# A nanobody against a dinitrogenase cofactor biosynthesis domain protein

The target was a dinitrogenase iron-molybdenum cofactor biosynthesis domain-containing protein from Desulfosporosinus: MAKKIAIPTNGEVLDAHFGRAAAFTVFEIEGQTARLVEVLSTVGLQHQHEGLANMFKNKGVEVLVCGGIGGGMINGLNAVGLQVVSGASGRVADVAQAYAEGKVVSTGSVCQHDHGHDHGHDHGHSCH

The starting binder was a nanobody, numbered sequentially along its chain: QVQLQESGGGLVQPGGSLRLSCAASGRISILSLMGWFRQAPGKGREFVASILWLDGRTDYTDSVKGRFTISRDNAKNTMYLQMNNLKPEDTATYYCARPDYYSGSLRDSDFAHWGQGTQVTVSS

Here is the predicted structure of the unmutated complex.
């Protein structure tokens, strides 16, 4: 089954303001190619984070690719089974394609633990 | 707000051809779906063809497959419908349209923005 990702959208570009985005663009990742599936209106869902999470689950979205997002929000989305990739910018089609090619890296991501370890006081960083 | 304007309709004999244009007043988003619908007298509007702006994927109603071709020119913000081997049952007002958001649906109720229409009449 192909993976689905969502990108907060303003016009054709990633909306840096995830919580206020009026739309999300859904892409299906097939191998190294991103295919546009739909653009979801989120008018009326701004500031309703549970409503957004439910919509993504109903659409089979597994990953949110966004710009800035707070750690508390990441934890909340992870708790409902959404993976978050932050620090992206640019046109949503380009972001989606870069994600499909494995080129999107979370900016400022701090892995919470690294237990490839180690060793007493080690402050490893790991992504999970 | 982008406005849509159709042109290219007319009177043609059965077997003839016409090319419709739908010009947008501004840039069409690559995330847009654009479509053609038609309405014969006394009938509802029916889907004819659509094109997804990003990658050019198309869809057609069965009765026009092999006869009609939808296309786009991104630089001119224009969609086209090439209609070949026209039949009397193709007589209708043809509308171009787009939804506010591409939802994967091709029903006329999901399209929010419509042109004024152009008449196509196929008669002997």
């Amino acid at each position: 089954m192909a993976k689905k990702i969502a990108i907060p959208t303003n016009g054709e570009v990633l909306d840096a303001h995830f919580g206020r985005a009026a739309a999300f663009t859904v892409f299906e990742i097939e191998g190294q190619t991103a295919r546009l599936v739909e653009v979801l209106s989120t008018v009326g869902l701004q500031h309703q984070h549970e409503g957004l999470a439910n919509m993504f689950k109903n659409k089979g979205v597994e990953v949110l690719v966004c710009g800035g997002i707070g750690g508390g929000m990441i934890n909340g989305l992870n708790a409902v089974g959404l993976q978050v990739v932050s620090g992206a910018s640019g046109r949503v089609a380009d972001v989606a394609q870069a994600y499909a090619e494995g080129k999107v890296v979370s900016t400022g991501s701090v892995c919470q633990h690294d237990h490839g370890h180690d060793h007493g006081h080690d402050h490893g960083h790991s992504c999970h | 707000q982008v406005q849509l304007q159709e042109s290219g309709g007319g009177l043609v004999q059965p077997g003839g051809s016409l090319r419709l244009s739908c010009a947008a007043s501004g840039r069409i988003s690559i995330l847009s779906l654009m479509g053609w619908f038609r309405q014969a007298p006394g009938k509802g509007r029916e889907f004819v063809a659509s094109i997804l702006w990003l990658d050019g994927r198309t869809d057609y109603t069965d009765s026009v497959k092999g006869r009609f071709t939808i296309s786009r020119d991104n630089a001119k913000n224009t969609m086209y419908l090439q209609m070949n081997n026209l039949k009397p049952e193709d007589t209708a007002t043809y509308y171009c349209a787009r939804p506010d958001y591409y939802s994967g649906s091709l029903r006329d109720s999901d399209f929010a923005h419509w042109g004024q229409g152009t008449q196509v009449t196929v008669s002997s």

The site combined a target strand running from R35 to V39, nearby A23, V92 and A93, and loops bearing E12 and R91. The binder's first recognition loop, CDR1, met E12 through R27 and I30. CDR2 lay against target R35, L36 and A93, while CDR3 set Y101 and Y102 beside the strand.

All structures and outcomes were computed rather than measured, so each ranking is a prediction of binding from a modelled interface.

## S to N at position 29 and S to T at position 103

Binder S29 in CDR1 grazed target E12, and S103 in CDR3 grazed target E38. With both swapped, the variant ranked higher and became the working design. N29 packed against E12, T103 remained marginal, and binder L31 lost contact with target V39. Asparagine's longer reach may have helped, but neither swap was tested alone.

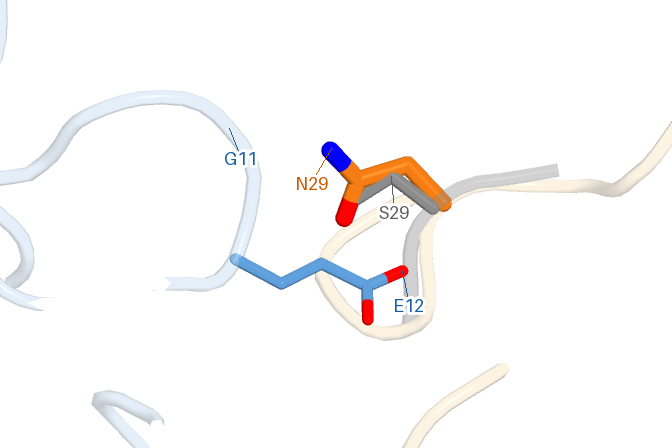
S to N at position 29 beside target G11 and E12, with the old side chain gray, the new one orange and target residues blue. Only one of the repeated predictions is pictured each time, with dashes for its possible hydrogen bonds; the description keeps to bonds found in a majority of the models.

## L to F at position 31

In the working design, binder L31 rested against target T25. Phenylalanine here ranked far lower, and the binder could not be placed reliably. A rigid aromatic ring may have been too bulky for the space that leucine occupied.

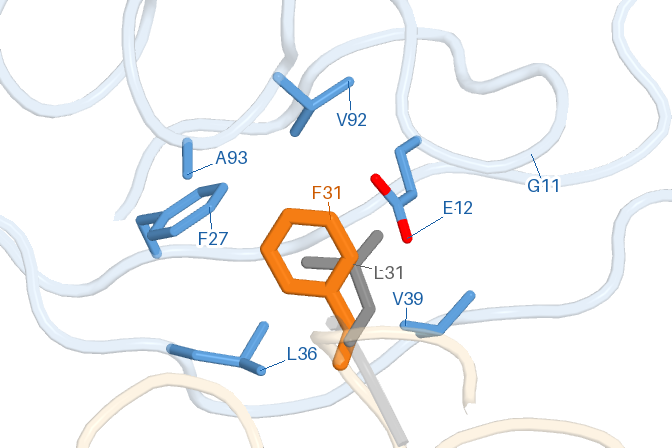
L to F at position 31, overlaid on the earlier pose among target residues including F27, L36, V39 and V92.

## G to F at position 104

Binder G104 in CDR3 had no lasting contact with the target. The swap ranked far lower and left the binding geometry uncertain. Glycine permits tight turns and takes little room, so phenylalanine may have strained or crowded the loop.

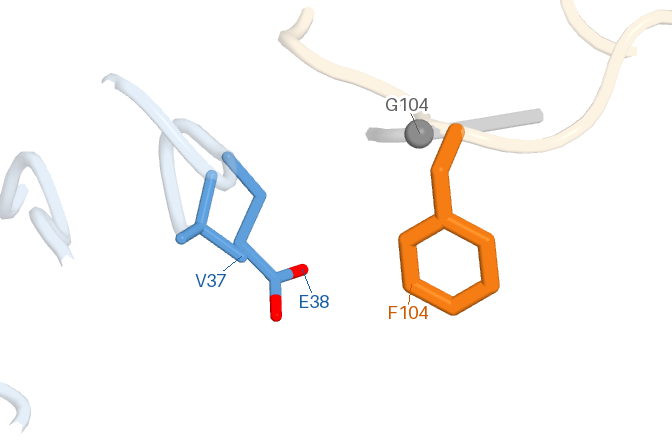
G to F at position 104, overlaid on the earlier pose near target V37 and E38.

## R to Y at position 57

Binder R57 in CDR2 lay against target R35, despite their shared positive charge, and hydrogen-bonded to the backbone of target L36. The tyrosine variant ranked far lower, with no dependable pose. Arginine's packing and hydrogen bond may have outweighed the repulsion.

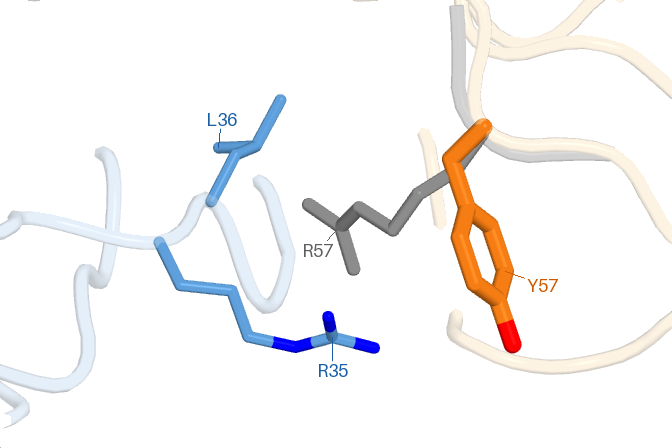
R to Y at position 57, overlaid on the earlier pose beside target R35 and L36.

## R to I at position 57

Isoleucine next replaced the same arginine beside target R35 and L36. This variant also ranked far lower, and its placement was unclear. A short, branched hydrocarbon cannot donate a side-chain hydrogen bond, which may explain why it was a poor substitute.

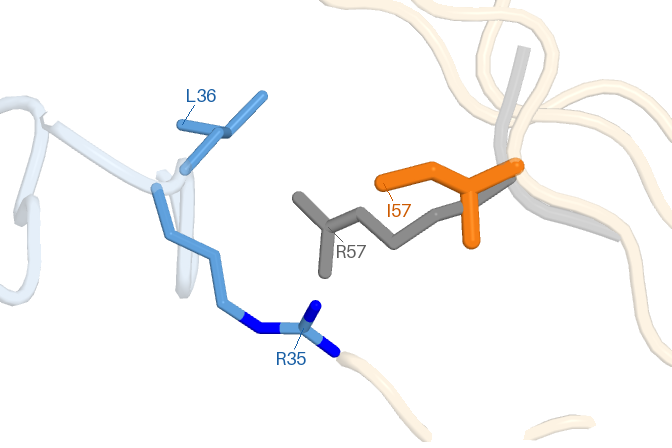
R to I at position 57, overlaid on the earlier pose beside target R35 and L36.

## R to Q at position 57 and G to M at position 104

These swaps replaced binder R57, which touched target R35 and L36, and G104, which had no steady partner. Together they ranked far lower, yielding no trustworthy complex. Glutamine can donate hydrogen bonds but has less reach than arginine, and methionine adds bulk to CDR3. Either could have been responsible.

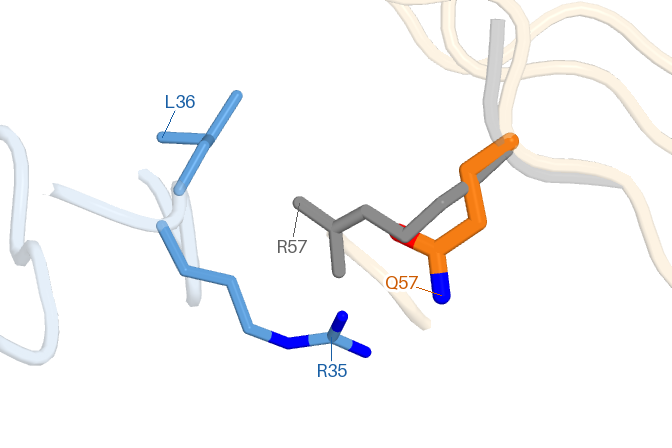
R to Q at position 57, overlaid on the earlier pose beside target R35 and L36.

## I to L at position 30 and R to Y at position 57

Binder I30 packed against target E12 and bonded to it through the backbone, while R57 met target R35 and L36. The pair ranked far lower, without a reliable pose. Tyrosine at 57 had done likewise alone, so the effect of leucine remained unknown.

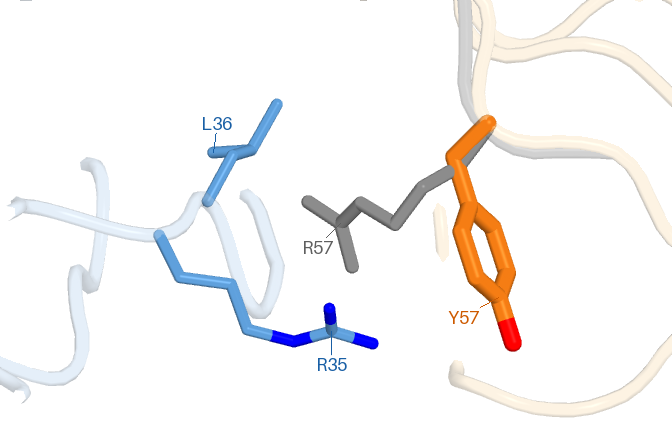
R to Y at position 57 in the double variant, overlaid on the earlier pose beside target R35 and L36.

## L to A at position 33

Binder L33 in CDR1 made no consistent target contact. The alanine variant ranked far higher and was carried forward. A33 had no steady partner either, but binder Y101 gained packing against target T9 and G11 and a hydrogen bond to the G11 backbone. Binder N29 lost its packing against target E12. Removing bulk within the nanobody may have let CDR3 settle more closely onto the site.

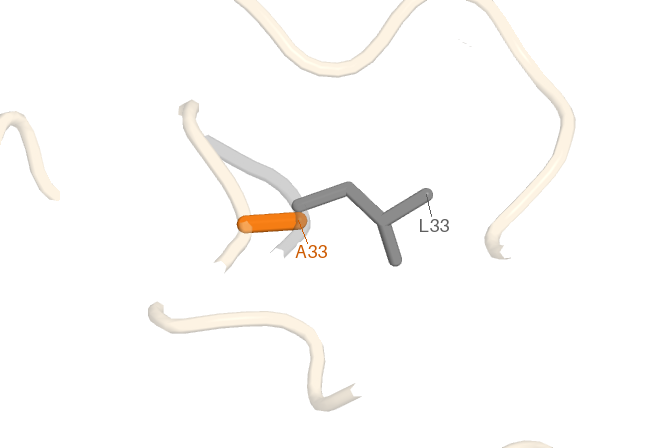
L to A at position 33, with no target residue near enough to draw.

## R to E at position 57

Binder R57 still lay against target R35 and bonded to the L36 backbone. Reversing its charge produced a variant that ranked far lower and had no well-defined pose. Glutamate could in principle attract R35, but it is shorter and cannot stand in as a hydrogen-bond donor, which probably mattered more.

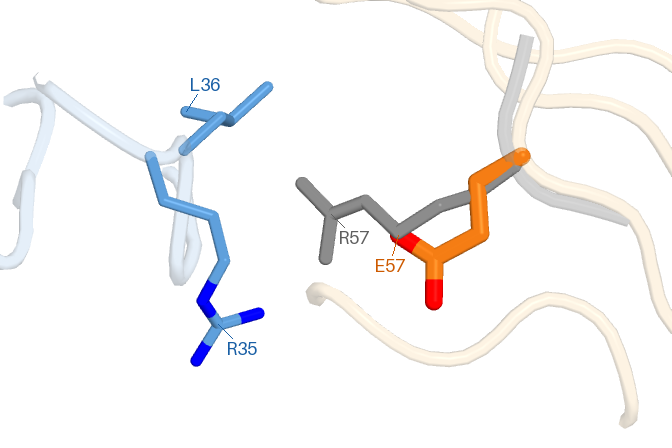
R to E at position 57, overlaid on the earlier pose beside target R35 and L36.

## R to M at position 57 and T to L at position 103

Binder R57 engaged target R35 and L36, whereas T103 only brushed target E38 and V39. The double swap ranked far lower, leaving the complex unresolved. Methionine lacks arginine's donor group, consistent with the earlier results at 57, although leucine may have contributed too.

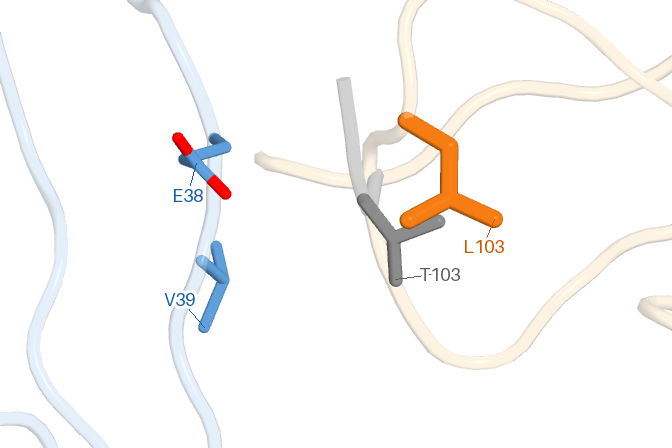
T to L at position 103, overlaid on the earlier pose beside target E38 and V39.

## L to N at position 106

Binder L106 in CDR3 had no persistent target contact. With asparagine, the variant ranked higher and became the working design. N106 formed no steady contact, and packing was lost between binder L52 and target L36, and between binder Y102 and target E38. These contacts did not explain the gain.

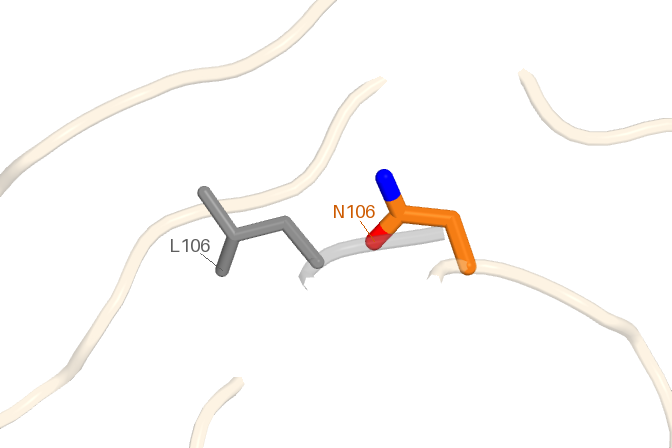
L to N at position 106, with the old binder overlaid on the new pose and no target residue within drawing range.

## I to R at position 28

Binder I28 in CDR1 lightly touched target E12. Arginine ranked far lower. R28 found no stable partner, and neighbouring R27 lost both its salt bridge to E12 and its proximity to target R91. The swap may have rearranged CDR1, breaking an existing ion pair without supplying another.

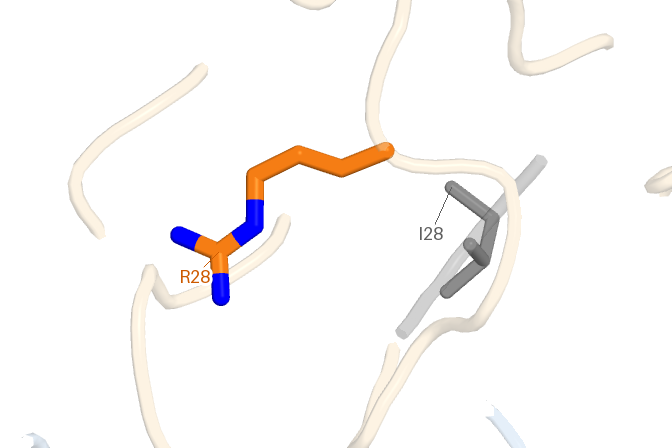
I to R at position 28, with the old binder overlaid on the new pose and no target residue within drawing range.

## T to Y at position 103

Binder T103 sat at the fringe of target E38 and V39. The tyrosine variant ranked far lower. Y103 packed against target V37 and formed a backbone hydrogen bond with V39, as Y102 had done. Binder Y102 in turn reached target T9 and G11, while Y101 lost its T9 packing and G11 hydrogen bond. Binder L54 also left target L36. CDR3 appeared to have slipped by one residue into a less favorable alignment.

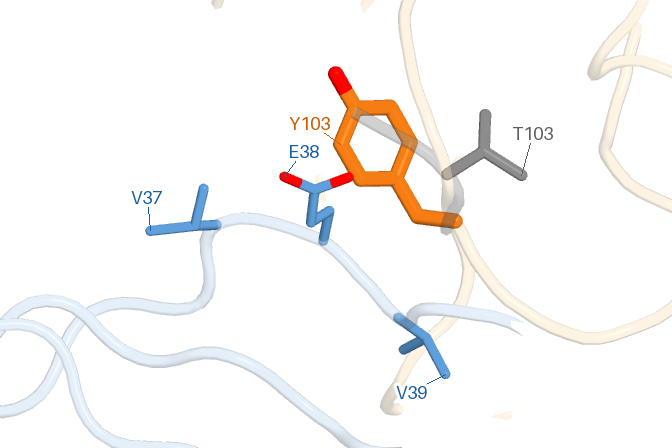
T to Y at position 103 beside target V37, E38 and V39.

## Y to V at position 101

Binder Y101 packed against target T9, G11, A23 and V39 and bonded to the G11 backbone. Shortening it gave a variant that ranked far lower. V101 kept only the V39 contact, and the pose shifted. Valine probably lacked both the reach to span this patch and the polar tip to secure it.

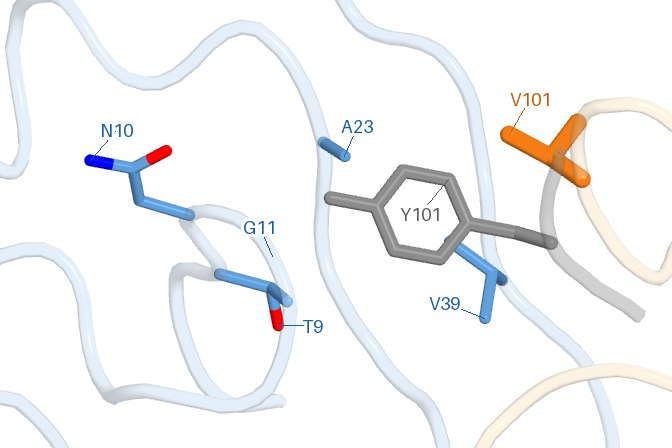
Y to V at position 101 among target T9, N10, G11, A23 and V39.

## Y to W at position 102

Binder Y102 lay against target L36 and V37 and paired backbone to backbone with V39. Tryptophan ranked about level, so the working design kept tyrosine. W102 preserved the L36 and V39 interactions and traded V37 packing for a hydrogen bond to that residue's backbone. Either aromatic ring apparently suited the strand.

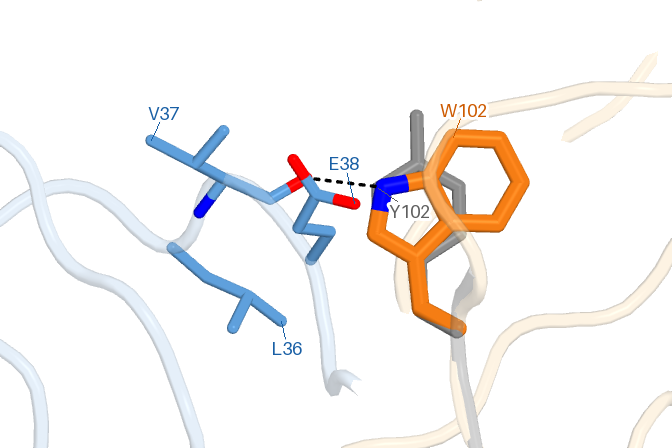
Y to W at position 102 beside target L36, V37 and E38.

## R to I at position 27 and Y to T at position 102

Binder R27 formed a salt bridge with target E12 near R91, and Y102 engaged target L36, V37 and V39. Swapping both gave a variant that ranked far lower and could not be positioned with confidence. Loss of the charge, the ring or both could account for this.

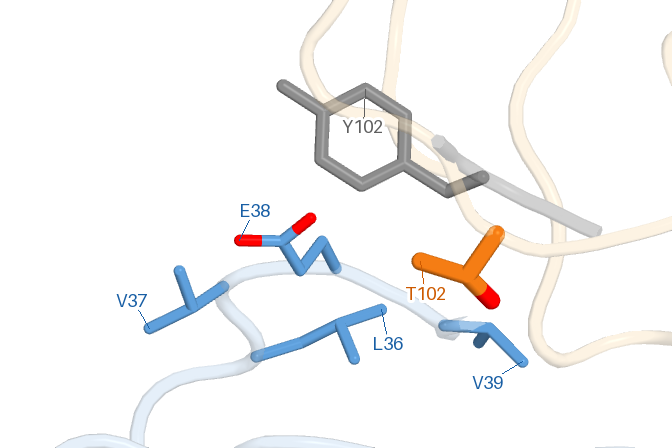
Y to T at position 102, overlaid on the earlier pose beside target L36 through V39.

## The final design and what the predictions favor

The best design carried N29, A33, T103 and N106: QVQLQESGGGLVQPGGSLRLSCAASGRINILSAMGWFRQAPGKGREFVASILWLDGRTDYTDSVKGRFTISRDNAKNTMYLQMNNLKPEDTATYYCARPDYYTGSNRDSDFAHWGQGTQVTVSS

It ranked far higher than the start and had a confidently predicted interface, in which binder N29 again packed against target E12.

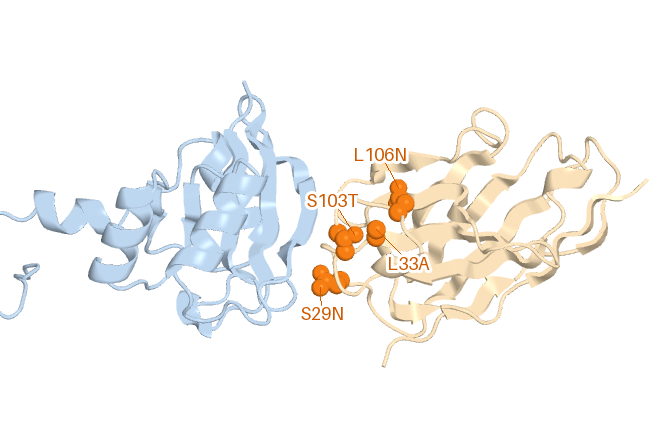
The final complex, with the target pale blue, the binder pale orange and side chains changed from the start as orange spheres.

The predictions favor an aromatic pair in CDR3: tyrosine at 101 to span target T9, G11, A23 and V39, and tyrosine or tryptophan at 102 to lie along the strand and pair with the V39 backbone. In CDR2 they favor arginine at 57, reaching the target L36 backbone despite nearby R35, alongside hydrophobic packing from binder L54. In CDR1, R27, N29 and I30 gather around target E12, and leucine is preferred to phenylalanine at 31, beside target V92.

Away from direct contact, the predictions prefer small alanine at binder position 33 and polar asparagine at 106 to leucine. They argue against replacing R57 merely to relieve like charges, shortening Y101, adding arginine at 28, or placing a large aromatic ring at 103 or 104.